User: What surface does this 73-residue minibinder cover on Campylobacter LolA, the outer membrane lipoprotein carrier protein?

Target: MKKIAIIFSLAASLMGLDFNEIKSQIKTQNISGDFAQTKFLSGFNVEFKSYGKFELSQSELLYDTLSPIAVSIVINERGIFQKSGNQLIKIDQNFDKKLFLSIIKLDKAELEKEFIFKISGDKNNWKIELTPKNVLLKQIFTRILVGGDKFVRKIVLNEVSGDKTVNDFYNVK

Starting binder: NDDDSAMSQIVAMVAMAILNDFPQDPPQRIQVLKERGGSDEEIEEEIEKRRKKYKGVLPVALLLMRMFFRQNQ

Predicted complex (target, then binder):
């Protein structure tokens, strides 16, 4: 287990994929576009779809769902907010304060160790597999997949429950 | 411009994808339960499962987002 991080780095090198190539290609400022989110409910054999727009700027992240339930998730330096109509509610204040305080005490190095990373593909169609190391995340997610080119194009959340969420990003600029 | 800014953006978008589930899943999931004859007890159990999920995920999402803003200040 202590060698998983070493194996991850070595595997990326052996595939000939340099994360610097992915990094230099990804646009990192003032990104906006459309999204479609599809949630697959394993126990019901049903799926739900939601649609909206997203924006990433230096100061704010916005996930503006337009259908079926109109609501925005806003993230900035002050916290995480849910906007519904004209109301803006800080949602990072609505969870267990003891758990939140324990997370704030984590130093930056521990935050960077929240996932095991596996990188594959090429610069025009890369994939990053995130396996959670955090105990709370491991109870919810088995694997998170991210794919893209110069933009992030797809995020897949695989849950322990068997549920699956697929986010597709399109018309990105 | 450093090695971490692209990775922190990717992680931030993952956090957004997770957080968008808060308002979208429970109403729709509960509607499916009702349509399939779910009892009030089954519906209440499902609401509690969703509440527990988001309670566990939200602190980690906050930490990941702070990484993003630190890298892009």
């Amino acid at each position: 287990m202590k060698k998983i991080a070493i194996i991850f780095s070595l595997a990326a090198s052996l595939m000939g994929l340099d994360f610097n190539e992915i990094k230099s290609q990804i646009k990192t400022q003032n990104i906006s576009g459309d999204f479609a989110q599809t949630k697959f409910l394993s126990g019901f054999n049903v799926e739900f779809k939601s649609y909206g727009k997203f924006e990433l700027s230096q100061s704010e992240l916005l996930y503006d769902t337009l259908s079926p339930i109109a609501v925005s998730i806003v993230i900035n330096e002050r916290g995480i907010f849910q906007k519904s109509g004209n109301q803006l509610i800080k949602i990072d204040q609505n969870f267990d304060k003891k758990l939140f305080l324990s997370i704030i005490k984590l130093d930056k190095a521990e935050l960077e160790k929240e996932f095991i990373f596996k990188i594959s593909g090429d610069k025009n169609n890369w994939k990053i597999e995130l396996t959670p190391k955090n105990v709370l995340l491991k109870q919810i997610f088995t694997r998170i997949l991210v794919g893209g080119d110069k933009f992030v194009r797809k995020i897949v959340l695989n849950e322990v429950s068997g549920d699956k969420t697929v986010n597709d990003f399109y018309n990105v600029k | 411009n450093d090695d971490d800014s692209a990775m922190s953006q990717i992680v931030a978008m993952v956090a957004m994808a997770i957080l968008n589930d808060f308002p979208q899943d429970p109403p729709q999931r509960i509607q499916v339960l009702k349509e399939r004859g779910g009892s009030d007890e089954e519906i209440e159990e499902e609401i509690e499962k969703r509440r527990k999920k988001y309670k566990g995920v939200l602190p980690v999402a906050l930490l990941l987002m702070r990484m993003f803003f630190r890298q892009n200040q």

Reply: It covers a broad, mostly hydrophobic surface of strands and neighboring helices, using three helices and a loop of its own. All structures and binding changes here are computed, not measured.

User: Would a design with N20->P, Q24->F and M67->I be preferred over the start?

Reply: No, the start is predicted to bind better. Binder loop residue N20 hydrogen-bonds to target Q37 and T65, whereas proline finds no steady partner. F24 trades contacts with target S50 and I69 for Q82, and I67 keeps target L111. Any of the three could contribute.

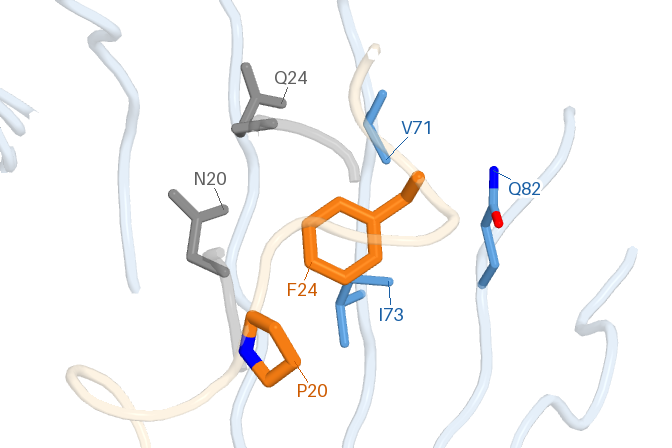
Q24->F and N20->P near target V71, I73 and Q82, with the old binder overlaid on the new pose, old side chains gray, new ones orange and target residues blue. Only one of the repeated predictions is pictured each time, with dashes for its possible hydrogen bonds; the text counts only contacts that most of the models share.

User: If we make N20->P alone, do we lose affinity?

Reply: Yes, predicted affinity falls. The same hydrogen bonds disappear, along with packing on target Y63. Proline has no hydrogen-bond donor and constrains the backbone, which probably suits this polar patch poorly.

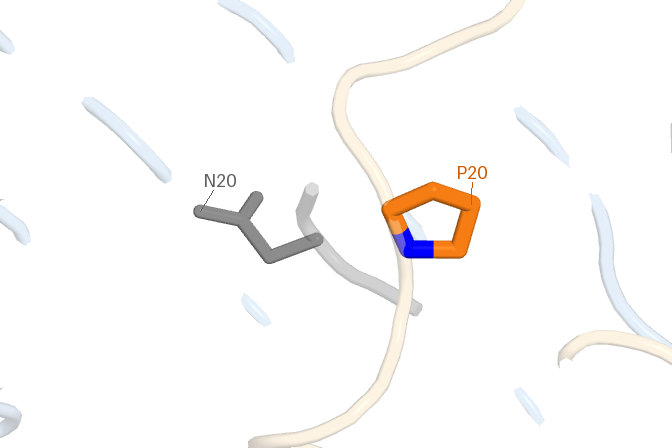
N20->P with the old binder overlaid on the new pose and no target residue near enough to draw.

User: Should N1->V be considered a gain-of-binding substitution?

Reply: No, it is predicted to be neutral. Neither side chain at the binder's tip holds a steady target contact, so the start remains the reference.

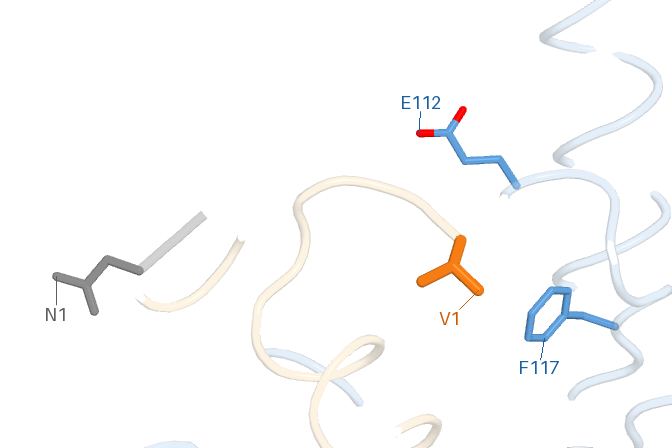
N1->V with target E112 and F117, the old binder overlaid on the new pose.

User: What's the binding verdict on Q9->T, V60->I and M65->L?

Reply: Favorable: stronger predicted binding, and all three carry forward. In helix 1, T9 gives up glutamine's hydrogen bonds to the backbone of target K27 and T28 but rests against T28. In helix 3, the larger I60 adds target N134 to L137, while L65 keeps target I75 and loses L61. Better packing may be responsible, but no substitution is isolated.

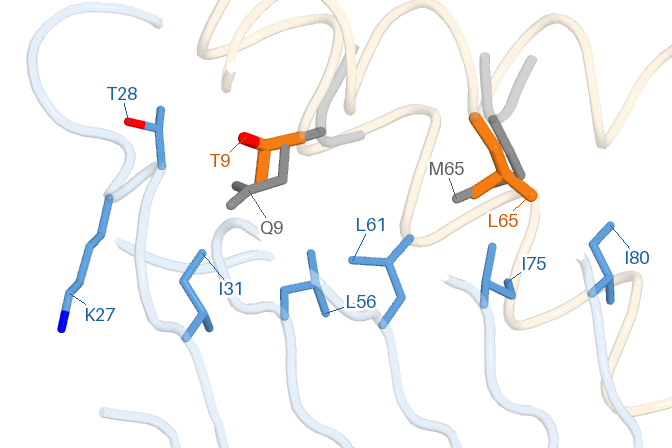
Q9->T and M65->L among target K27, T28, I31, L61 and I75.

User: Would V14->W, V32->S, R36->I and P59->M be preferred over the best design so far?

Reply: No, predicted binding is far weaker. W14 adds target F115, and M59 adds target L99, F100 and I103. In helix 2, however, S32 loses target F48, and I36 cannot make arginine's hydrogen bond to the backbone of target F44. Those losses, or crowding by the larger residues, may outweigh the additions.

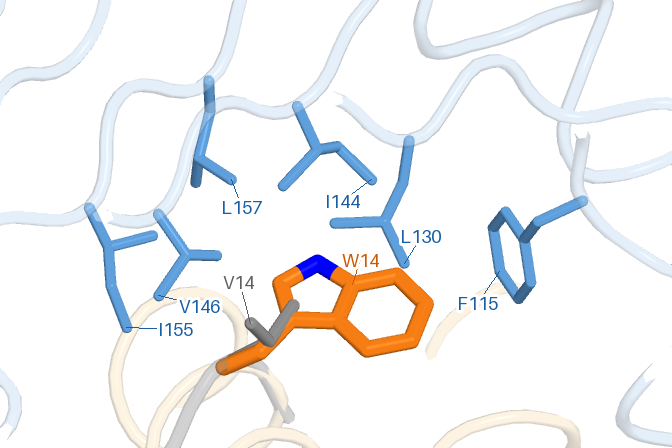
V14->W among target F115, I144 and I155.

User: If we make T9->Y, Q24->F and R70->E, do we lose affinity?

Reply: Yes, modelled affinity drops. Y9 reaches more of the target, including I26, I31 and V152, but F24 loses the hydrogen bond to the backbone of target I69. Position 70 goes from marginal contact to nothing steady. Binder D25 also loses its salt bridge to target K39, so a disturbed loop is one possible cause.

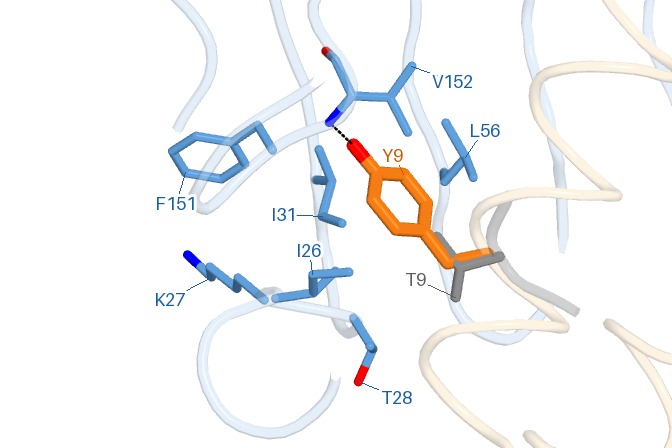
T9->Y beside target I26, T28, I31 and V152.

User: Does I60->L count as a gain of binding?

Reply: No, computed binding is about the same. Leucine keeps target L137 and swaps N134 for F115, suggesting that either hydrophobic shape fits. I60 stays.

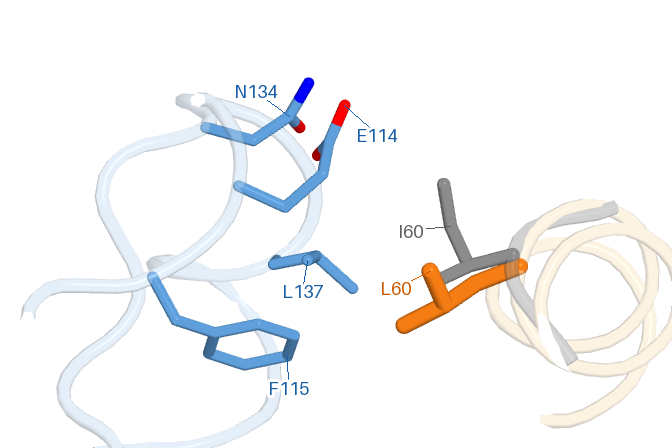
I60->L near target F115, N134 and L137.

User: What's the verdict on I10->K, Q28->F and L62->A?

Reply: Unfavorable: much weaker predicted binding. Binder I10 sits against target F19, W126 and V146; lysine keeps only W126 of these and brings charge into an oily site. A62 retains target I80 but loses D92 and F95. Both plausibly cost more than F28 gains by spreading from target F48 to L41, V46 and E47.

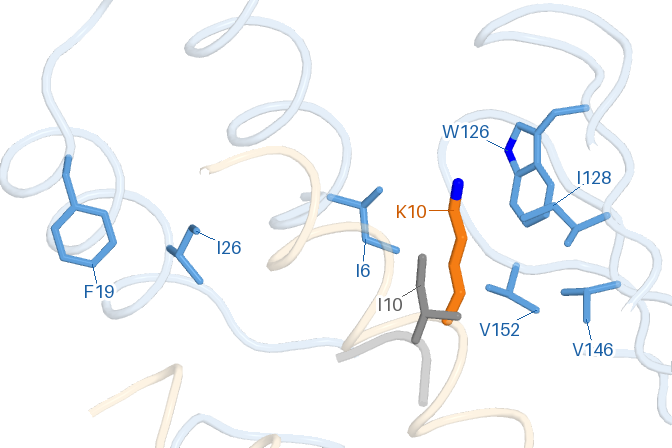
I10->K among target F19, W126, I128 and V146.

User: Would D25->E, L33->F and N72->E engage the target better?

Reply: No, the best design so far is predicted to bind far better. Despite keeping its charge, the longer E25 loses the loop's salt bridge to target K39. F33 still meets target F44, and E72 shifts its hydrogen bonding from target Q58 to Q29. Binder N20 and F22 also lose contacts, which again may implicate the loop.

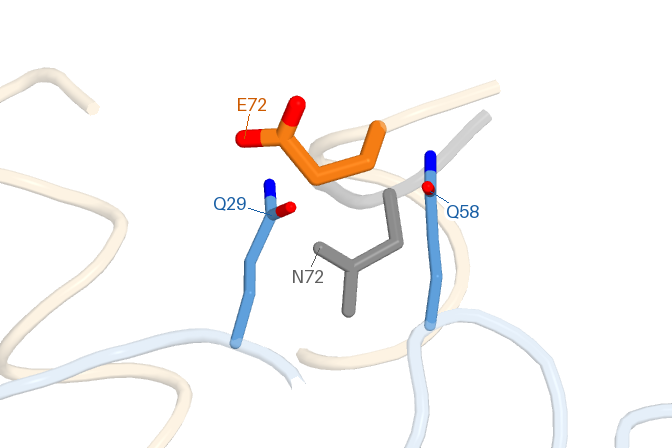
N72->E beside target Q29 and Q58.

User: If we make R66->Y, does affinity suffer?

Reply: No, predicted affinity is kept. Tyrosine in helix 3 reaches target L101 and L106 where arginine has no steady partner. The contacts don't explain why this brings no gain, and R66 stays.

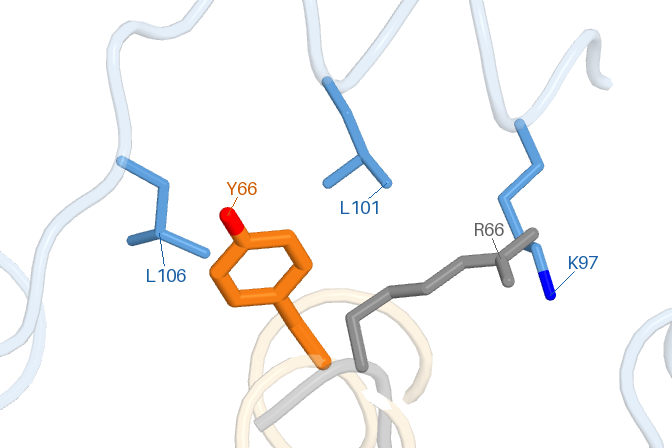
R66->Y near target K97, L101 and L106.

User: Should G56->I be considered a gain-of-binding substitution?

Reply: Yes, it gains binding in the prediction and carries forward. Glycine only grazes target L136, whereas isoleucine nestles against both L136 and I140. It probably fills a hydrophobic gap, and may also steady helix 3, since glycine is a poor helix former.

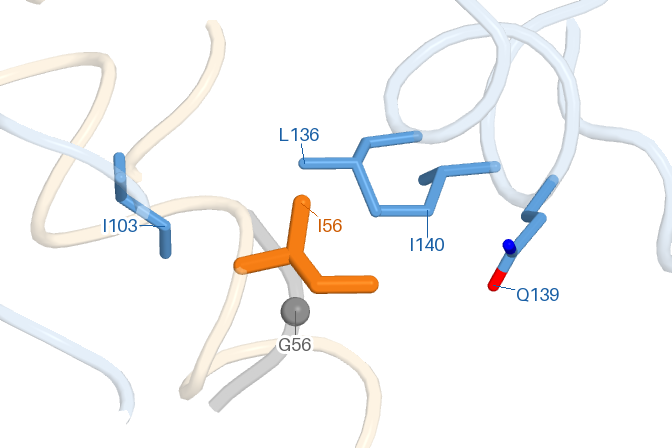
G56->I beside target I103, L136, Q139 and I140.

User: What's the verdict on L33->N, K53->E, V57->S and R70->H?

Reply: Unfavorable: predicted binding is far weaker, and the pose shifts. N33 leaves target F44, and S57 leaves target I140 and F141. E53 forfeits lysine's salt bridge to target E159, and H70 loses arginine's to target E77. Hydrophobic packing and charge pairing go together, so their shares are unclear.

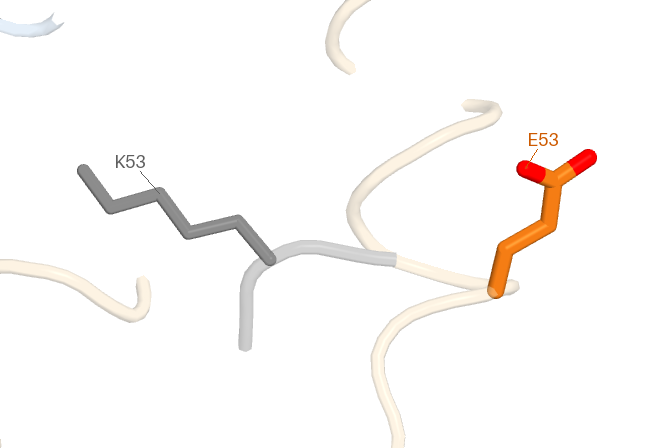
K53->E with the old binder overlaid on the new pose and no target residue close enough to show.

User: Would D3->E, N20->P and L58->F be preferred over the best design so far?

Reply: No, that design is expected to bind better. E3 still touches target K23 but loses the salt bridge, and F58 moves from target F95 to I80. P20 gives up hydrogen bonds to target Q37, K39 and T165. Its earlier cost alone makes proline a likely contributor.

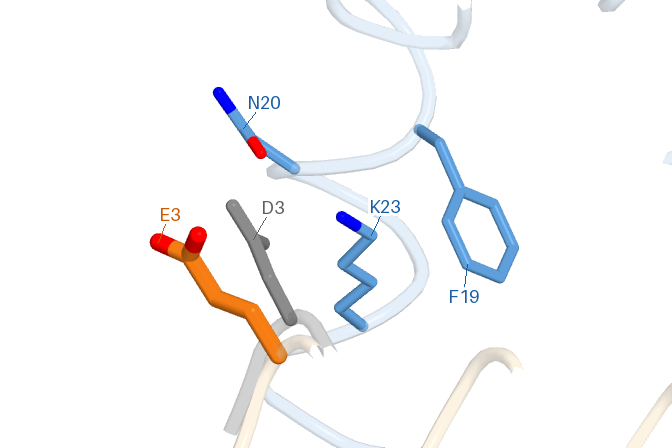
D3->E near target F19, N20 and K23.

User: Do we lose affinity with P23->M, Q28->Y and V32->A?

Reply: Yes, computed affinity falls. M23 loses the loop's packing on target Y63 and V71 while gaining I91, and the smaller A32 no longer reaches target L41. Y28 adds target K39, L41 and a hydrogen bond to S50. The losses may dominate, though the effects cannot be separated.

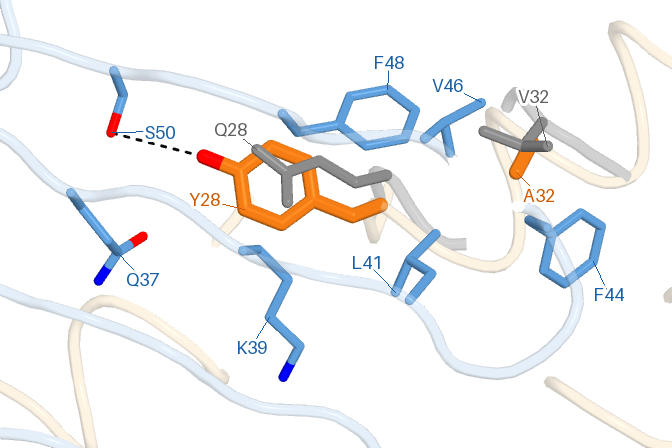
Q28->Y and V32->A among target K39, L41, F44, F48 and S50.

User: Do D2->E, S5->K, Q28->Y and F68->Y amount to a gain of binding?

Reply: Yes, predicted binding improves, and all four are kept. E2 still only brushes target K23, and K5 rests on target T28 as serine does. Y28 adds target K39 to F48. Y68 keeps target L56 and gains a hydrogen bond to the backbone of target T28. The tyrosines are plausible contributors, but neither is tested alone, and Y28 also appears in a weaker design.

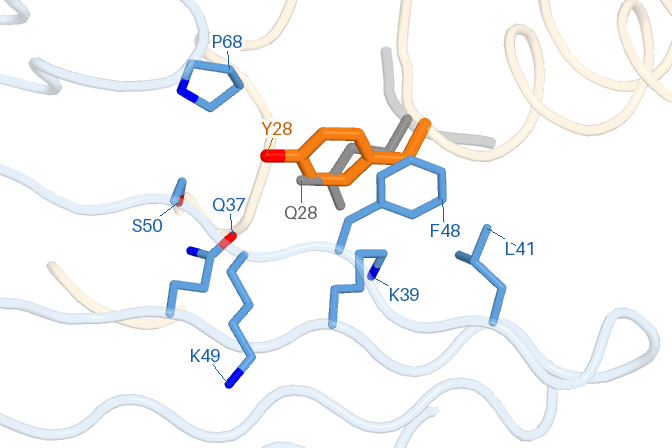
Q28->Y near target Q37, K39, F48 and S50.

User: Which design is best overall?

Reply: That one, which is predicted to bind far better than the start, with a confidently modelled interface. It carries D2->E, S5->K, Q9->T, Q28->Y, G56->I, V60->I, M65->L and F68->Y.

Final binder: NEDDKAMSTIVAMVAMAILNDFPQDPPYRIQVLKERGGSDEEIEEEIEKRRKKYKIVLPIALLLLRMYFRQNQ

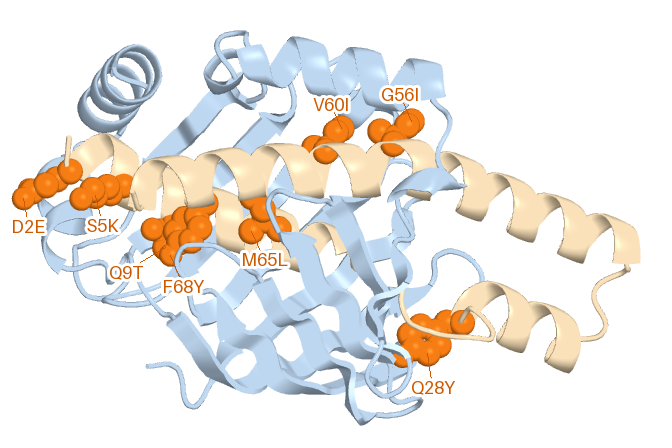
The final complex, target pale blue and binder pale orange, with side chains that differ from the start as orange spheres.

User: What does this target want from a binder?

Reply: The predictions favor a hydrophobic face with a few well-placed polar groups. In helix 1, binder I10, M13 and M16 cover target residues including W126, F54 and F169. Helix 2 lays V32 and L33 on target F44. Helix 3 presents I56, V57 and I60 to target L136, L137, I140 and F141. Isoleucine at 56 is the only gain traced to a single substitution, while 60 accepts isoleucine or leucine.

Among polar binder residues, the predictions favor keeping N20 for hydrogen bonding and, less certainly, D3, R36, K53 and R70 for their hydrogen bonds or salt bridges. They disfavor proline at 20. Evidence from combined substitutions also argues against charge at 10, smaller or polar residues at 32, 33, 57 and 62, and disturbing loop positions 23 to 25. Extra contacts alone, as with tyrosine at 66, need not improve predicted binding.